Interviewer: The target is a TfoX/Sxy family protein: MRGDLVKLRNIGAKSAAKLADIGVTSSSQLAEMGAVEAYRRLRSQRDVNIAMLWALQGALLDLPWYDLPPDIKQALLDELAEQPSAPDAQF

The starting minibinder is: SENLTIEELEEKFKRERRIARREIRKFRRLPNKSPEKRKAARRLRRSLKILMAIEDRHVRKAKSPRQIARLDFLIDKVMRRIARLIDKFQ

The predicted pose of the binder on its target:
């Protein structure tokens, strides 16, 4: 079931299980949803932080999460800020 | 986890960066096949987790992603160095 996802860079069994919880079980489903939307749905979980966003985009681009280019990171953060999905209590 | 201001998060980052730089030096000087190197690698992983948490808190506190871009860049630099060392060690 999650075998396709674990073949992606940065995605291990734990991350694949979390993605399945939000309805993503294949690389094509992850690509269709996009890293930002997948991250939004995942971040309510206690052990999910911004590094998960890097990992998801890196998986789609076949790059290690720590080598994601700064321009791509900035674009992801800009997209994240444009689609509010939670209250602004942190501000 | 505390309600740290952005300035307080920057101060925390500076302390953790000094610790991380020291731990990188210790790690690099140890023999590759030693219990001491494995211990040092665990300390680097701990530093990485702390830096990830600082990065996450900064992203959550910014009113826009660009508001703290310089600090995020500096954090990324340290994290990338640690992550590469850990990746090669495994």
């Amino acid at each position: 079931m999650r075998g396709d996802l674990v073949k992606l860079r940065n995605i291990g069994a734990k991350s694949a299980a979390k993605l399945a919880d939000i309805g993503v079980t294949s690389s094509s489903q992850l690509a269709e949803m996009g890293a930002v939307e997948a991250y939004r749905r995942l971040r309510s979980q206690r052990d999910v932080n911004i590094a998960m966003l890097w990992a998801l985009q890196g998986a789609l681009l076949d790059l290690p999460w720590y080598d994601l280019p700064p321009d791509i990171k900035q674009a992801l953060l800009d997209e994240l800020a444009e689609q509010p999905s939670a209250p602004d209590a942190q501000f | 986890s505390e309600n740290l201001t952005i300035e307080e998060l920057e101060e925390k980052f500076k302390r953790e960066r000094r610790i991380a730089r020291r731990e990188i030096r210790k790690f690099r000087r140890l023999p590759n096949k030693s219990p001491e190197k494995r211990k040092a690698a665990r300390r680097l992983r701990r530093s990485l987790k702390i830096l990830m948490a600082i990065e996450d808190r900064h992203v959550r506190k910014a009113k826009s992603p660009r508001q703290i871009a310089r600090l995020d860049f500096l954090i990324d630099k340290v994290m990338r160095r640690i992550a590469r060392l850990i990746d090669k060690f495994q």

Designer: All structures, and all judgments of stronger or weaker binding, are computed rather than measured.

Interviewer: The first trial gives the binder phenylalanine in place of Leu48, which rests against target Trp65, and glutamine in place of Glu55, which touches target Ile50 and hydrogen-bonds to Trp54. Would you expect that to help engagement?

Designer: No, it should hinder engagement greatly. No reliable bound structure emerges, and neither swap can be blamed alone.

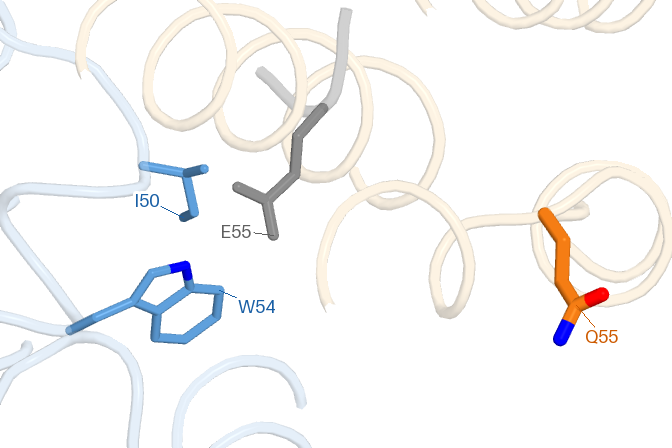
Glutamine (orange) in place of binder Glu55 (gray) is overlaid on the parent's pose, with target Ile50 and Trp54 in blue. The close-ups each come from a single predicted structure, whose polar contacts are dashed; the text goes by what most predictions agree on, which may be fewer bonds.

Interviewer: Binder Asp56 touches target Asn49 and hydrogen-bonds to Ile50's backbone, while binder Ala83 meets target Trp65 and Tyr66. With asparagine in place of Asp56 and methionine in place of Ala83, does the hold change?

Designer: Yes, it is predicted to loosen sharply, leaving the pose uncertain. Asparagine may accept that hydrogen bond less well, or methionine may crowd the aromatic rings.

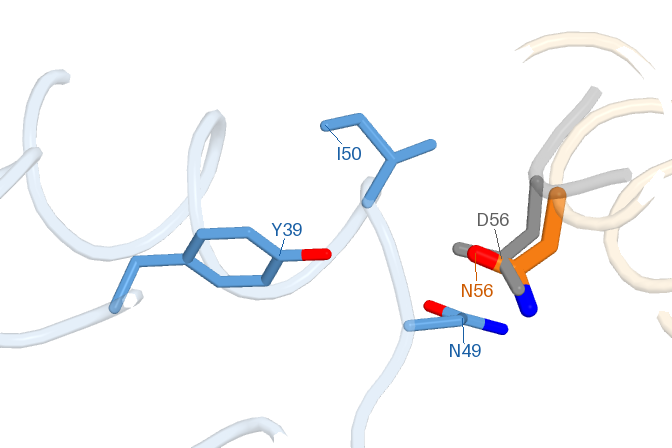
Asparagine in place of binder Asp56 is overlaid on the parent's pose beside target Tyr39, Asn49 and Ile50.

Interviewer: Binder Arg60 grazes target Tyr39, Arg43 and Val48, and binder Asp76 forms a salt bridge with target Lys73. Do histidine in place of Arg60 and tyrosine in place of Asp76 make it stick better?

Designer: No, predicted binding is much worse, with no clear placement. Losing the salt bridge is one possible cause.

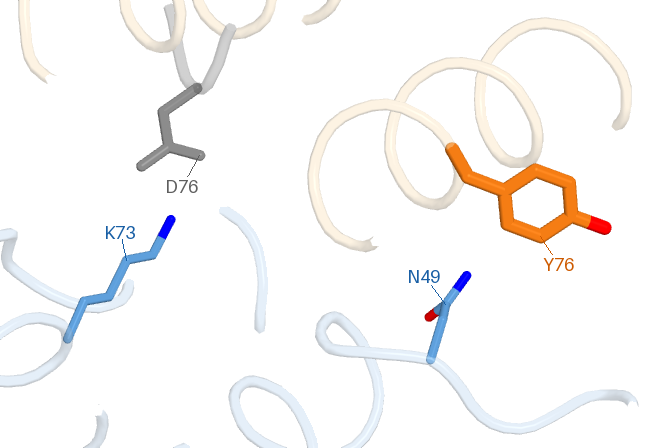
Tyrosine in place of binder Asp76 is overlaid on the parent's pose near target Asn49 and Lys73.

Interviewer: Does arginine in place of binder Asp56, the partner of target Asn49 and Ile50, give tighter binding than the parent?

Designer: No, modelled binding is far weaker and the pose unresolved. A long, positive side chain probably cannot replace a short hydrogen-bond acceptor against this target loop.

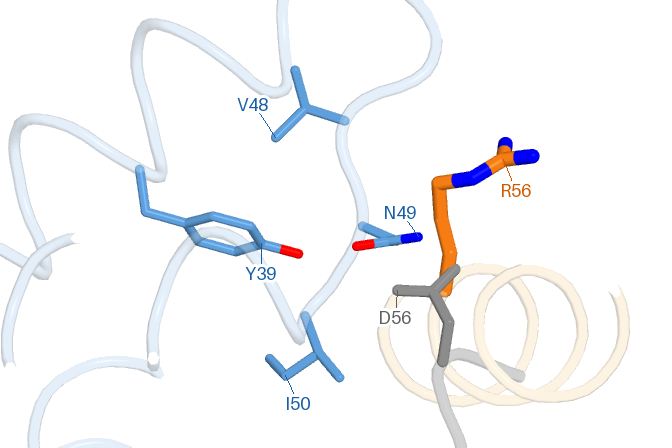
Arginine in place of binder Asp56 appears with target Tyr39, Val48, Asn49 and Ile50.

Interviewer: Arg28, in the binder's first helix, has no lasting target contact. Would glutamate in its place help engagement?

Designer: No, it should hinder it severely. No dependable pose emerges, and the contacts don't explain why.

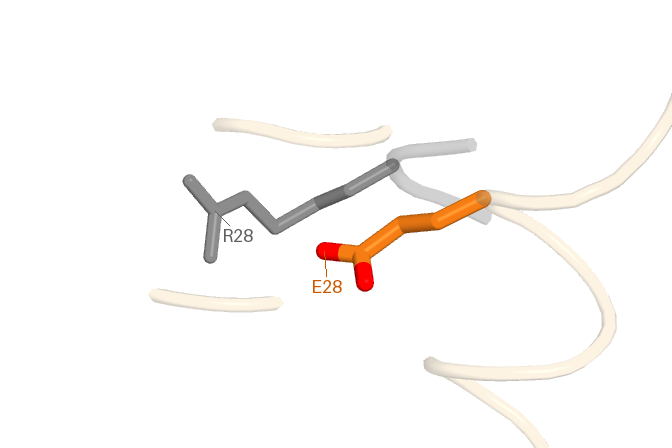
Glutamate in place of binder Arg28 is overlaid on the parent's pose, with no target residue nearby.

Interviewer: Take asparagine in place of binder Asp76, which pairs with target Lys73, and phenylalanine in place of binder Ala83, beside target Trp65 and Tyr66. Does it hold differently?

Designer: Yes, it is expected to lose hold, and its placement is uncertain. The missing charge or the added bulk could be responsible.

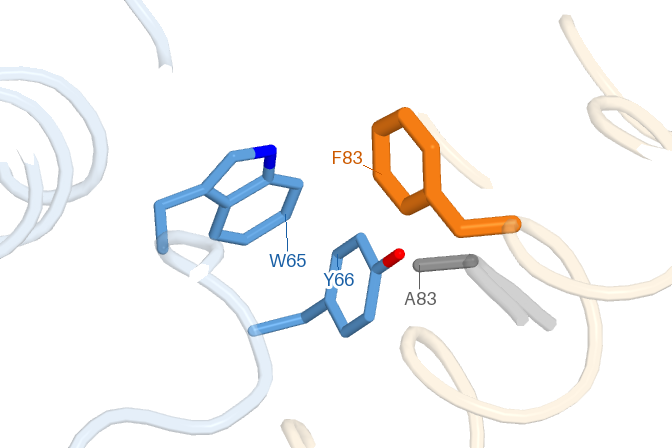
Phenylalanine in place of binder Ala83 appears with target Trp65 and Tyr66.

Interviewer: In the binder's third helix, Lys77 has no regular target partner, while Ala83 meets target Trp65 and Tyr66. Do arginine in place of Lys77 and glycine in place of Ala83 make it stick better?

Designer: Yes, predicted binding improves, and this becomes the parent. Arg77 still lacks a partner, and Gly83 only brushes target Tyr66. Binder Glu55 gains a salt bridge to target Lys73, and binder Asp56 and Met79 settle against target Ile50 and Trp65, respectively. Binder Arg80 loses its hydrogen bond to target Tyr66's backbone. Removing a methyl group may let the helix reseat, but neither swap is isolated.

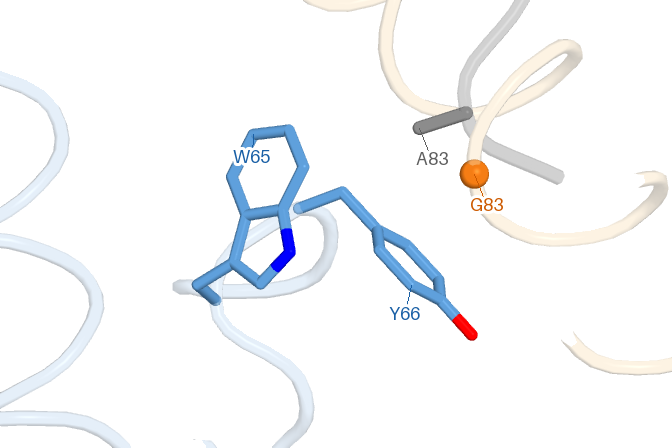
Glycine in place of binder Ala83 appears with target Trp65 and Tyr66.

Interviewer: Met52, in the binder's second helix, lies against target Ala51 and Trp65. Is binding tighter with leucine in its place?

Designer: No, computed binding is weaker. Leucine touches the same residues, so the contacts don't explain it; its shape may fit less well.

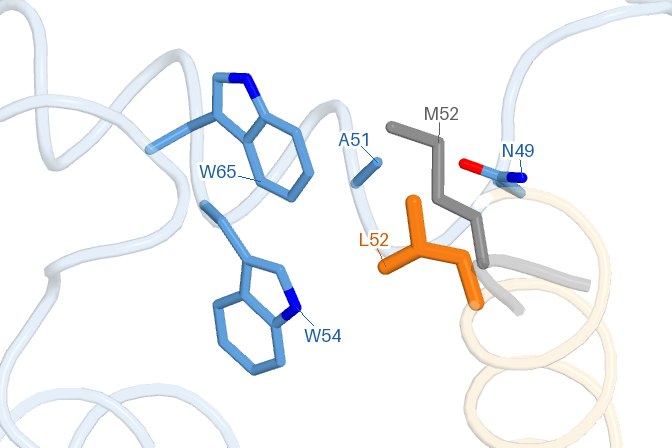
Leucine in place of binder Met52 appears with target Asn49, Ala51, Trp54 and Trp65.

Interviewer: Binder Leu48 touches target Trp65, and binder Glu55 engages target Ile50, Trp54 and Lys73. Would methionine in place of Leu48 and aspartate in place of Glu55 help?

Designer: No, they should greatly hinder engagement, leaving no trustworthy pose. Aspartate keeps the charge but may fall short of its partners, though methionine could also contribute.

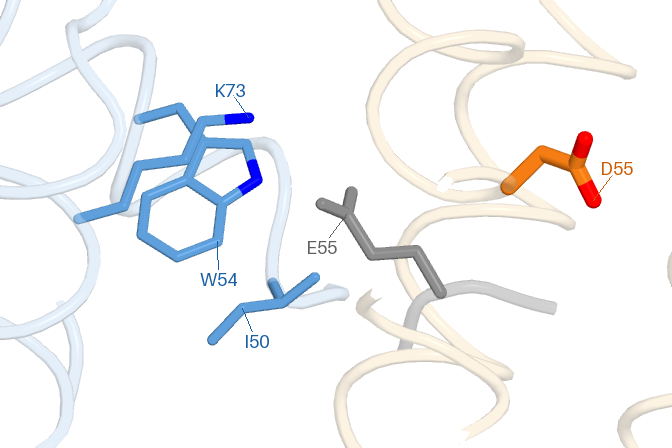
Aspartate in place of binder Glu55 is overlaid on the parent's pose beside target Ile50, Trp54 and Lys73.

Interviewer: Binder Arg80 now forms a salt bridge with target Asp67. Does methionine in its place alter the hold?

Designer: Yes, the predicted hold is far poorer, with no settled arrangement. Neutral methionine cannot pair with that acidic loop residue, which likely matters.

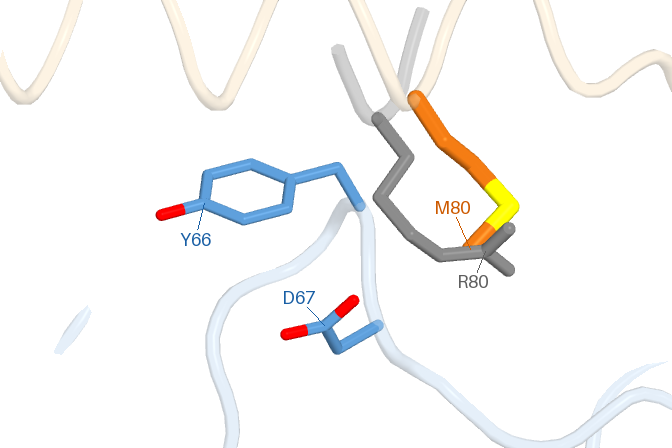
Methionine in place of binder Arg80 appears with target Tyr66 and Asp67.

Interviewer: Does arginine in place of binder Glu55, which contacts target Ile50, Trp54 and Lys73, make it stick better?

Designer: No, it should make binding much worse, and the pose is unclear. Arginine probably forfeits the hydrogen bond from the tryptophan's ring and repels the lysine.

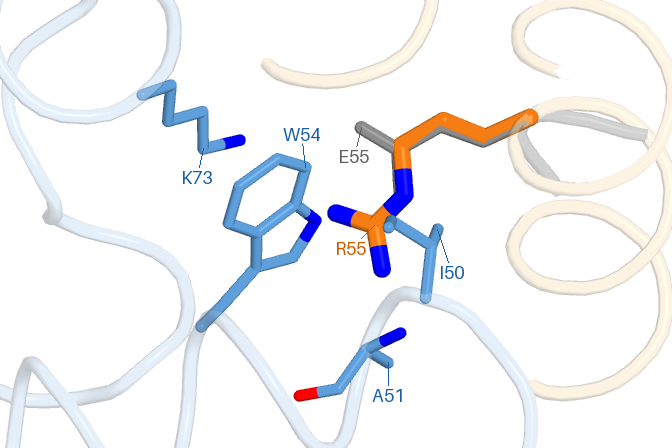
Arginine in place of binder Glu55 is overlaid on the parent's pose among target Ile50, Ala51, Trp54 and Lys73.

Interviewer: Asp72, in the binder's third helix, skims target Leu77. Does glutamine in its place tighten binding?

Designer: Yes, predicted binding is tighter, so the swap joins the parent. Gln72 lightly touches target Trp54 and Lys73. Binder Glu55 loses its salt bridge, and binder Asp56 its packing against target Ile50, so the contacts don't readily explain the gain. A neutral amide may be easier to accommodate near the hydrophobic leucine.

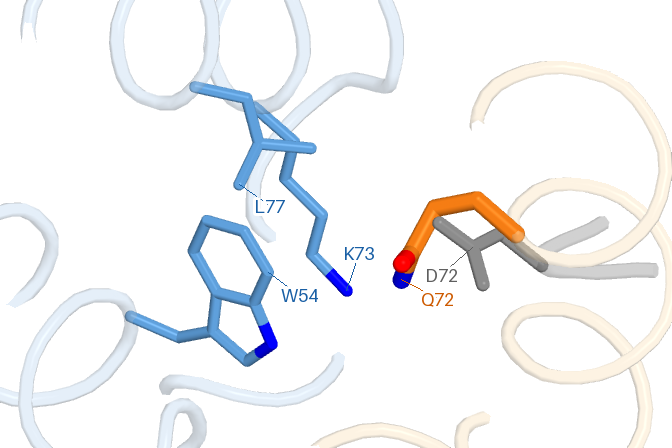
Glutamine in place of binder Asp72 appears with target Trp54, Lys73 and Leu77.

Interviewer: Binder Asp56 meets target Asn49 and Ile50's backbone, and binder Arg60 now hydrogen-bonds to target Val48's backbone. Would phenylalanine in place of Asp56 and glutamate in place of Arg60 help?

Designer: No, engagement should suffer badly, with no reliable placement. Both backbone hydrogen bonds are probably lost, though the swaps' effects can't be separated.

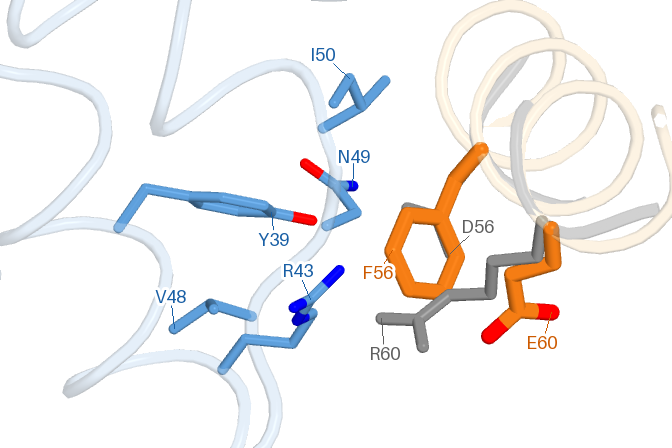
Phenylalanine and glutamate in place of binder Asp56 and Arg60 are overlaid on the parent's pose near target Val48, Asn49 and Ile50.

Interviewer: Binder Arg28 still lacks a steady target partner. Does glutamate in its place change this parent's hold?

Designer: Yes, the modelled hold again drops steeply and the pose is undefined. The charge reversal might disturb the binder's fold or its longer-range attraction to the target.

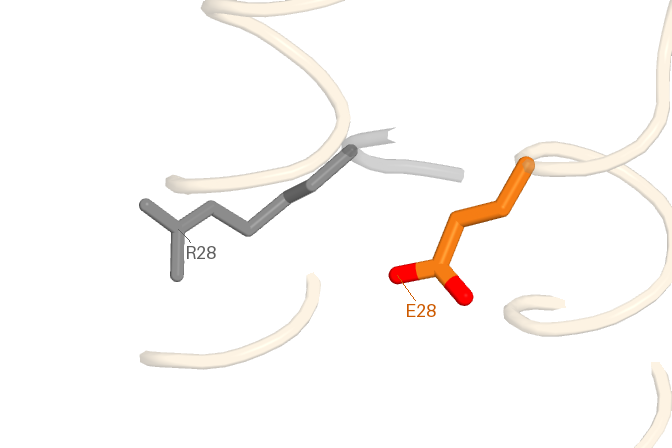
Glutamate in place of binder Arg28 is overlaid on this parent's pose, with no target residue close enough to draw.

Interviewer: Binder Met52 now rests only against target Ala51. Does isoleucine in its place make it stick better?

Designer: Yes, computed binding improves, making this the parent. Ile52 reaches both target Ala51 and Trp65, while binder Met79 leaves that tryptophan. Binder Asp56 and Gln72 nestle against target Ile50 and Leu77, respectively, and binder Arg80 hydrogen-bonds to target Leu68's backbone. Since leucine fares worse in an earlier parent, branching close to the backbone may be what suits this spot.

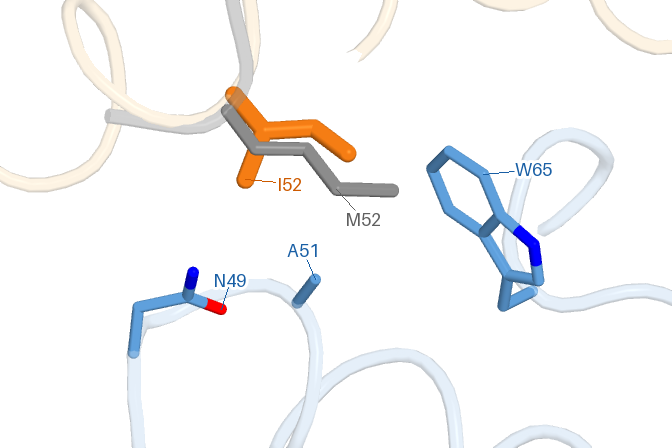
Isoleucine in place of binder Met52 appears with target Asn49, Ala51 and Trp65.

Interviewer: Ala40, in the binder's second helix, makes no consistent target contact. Is binding tighter with isoleucine in its place?

Designer: No, it is predicted to be far weaker, without a convincing pose. The contacts offer no explanation; extra bulk might disrupt the binder's own packing.

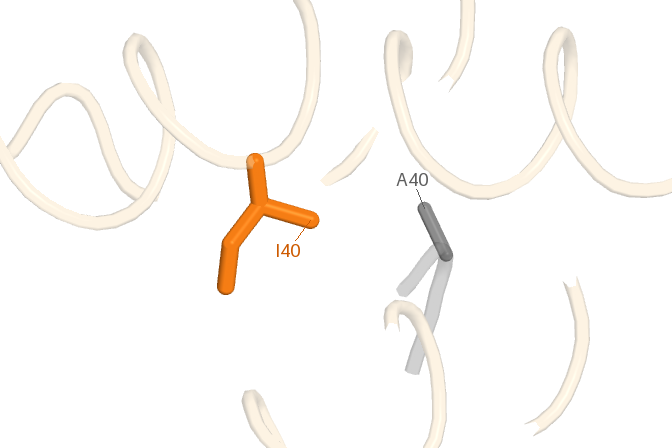
Isoleucine in place of binder Ala40 is overlaid on the parent's pose, with no target residue nearby.

Interviewer: Which design is best overall?

Designer: The one carrying Ile52, Gln72, Arg77 and Gly83. Its interface is confidently modelled, and it is predicted to bind far better than the start: SENLTIEELEEKFKRERRIARREIRKFRRLPNKSPEKRKAARRLRRSLKILIAIEDRHVRKAKSPRQIARLQFLIDRVMRRIGRLIDKFQ

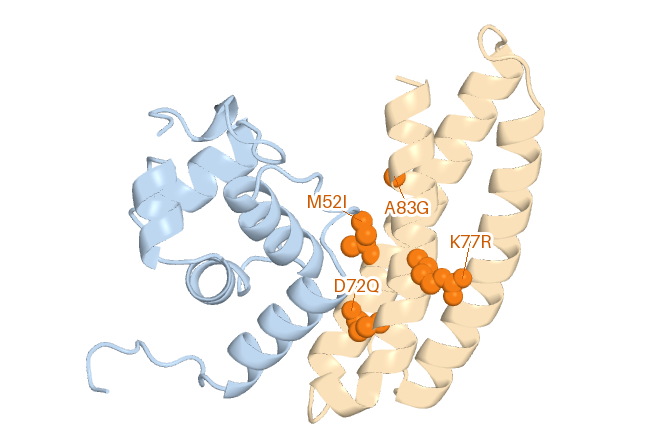
The final complex shows the target in pale blue, the binder in pale orange and the changed side chains as orange spheres.

Interviewer: What does this target want from a binder?

Designer: On the binder's second helix, the predictions favor hydrophobic Leu48 and Ile52 against target Trp65, and Val59 against target Ile50 and Leu77. Beside them, they favor hydrogen bonds linking acidic Glu55 to target Trp54, and short, acidic Asp56 and basic Arg60 to the target's loop backbone.

On the third helix, they favor complementary charges: Asp76 for target Lys73, and Arg80 and Arg84 for target Asp67. Binder Asp87 hydrogen-bonds to target Tyr66, while binder Pro65 and neutral Gln72 cover target Leu77. A small residue seems preferable at binder position 83, though that rests on paired swaps.

In the binder, the predictions argue against arginine at 55 or 56, leucine at 52 and methionine at 80, and, even away from the interface, glutamate at 28 or isoleucine at 40.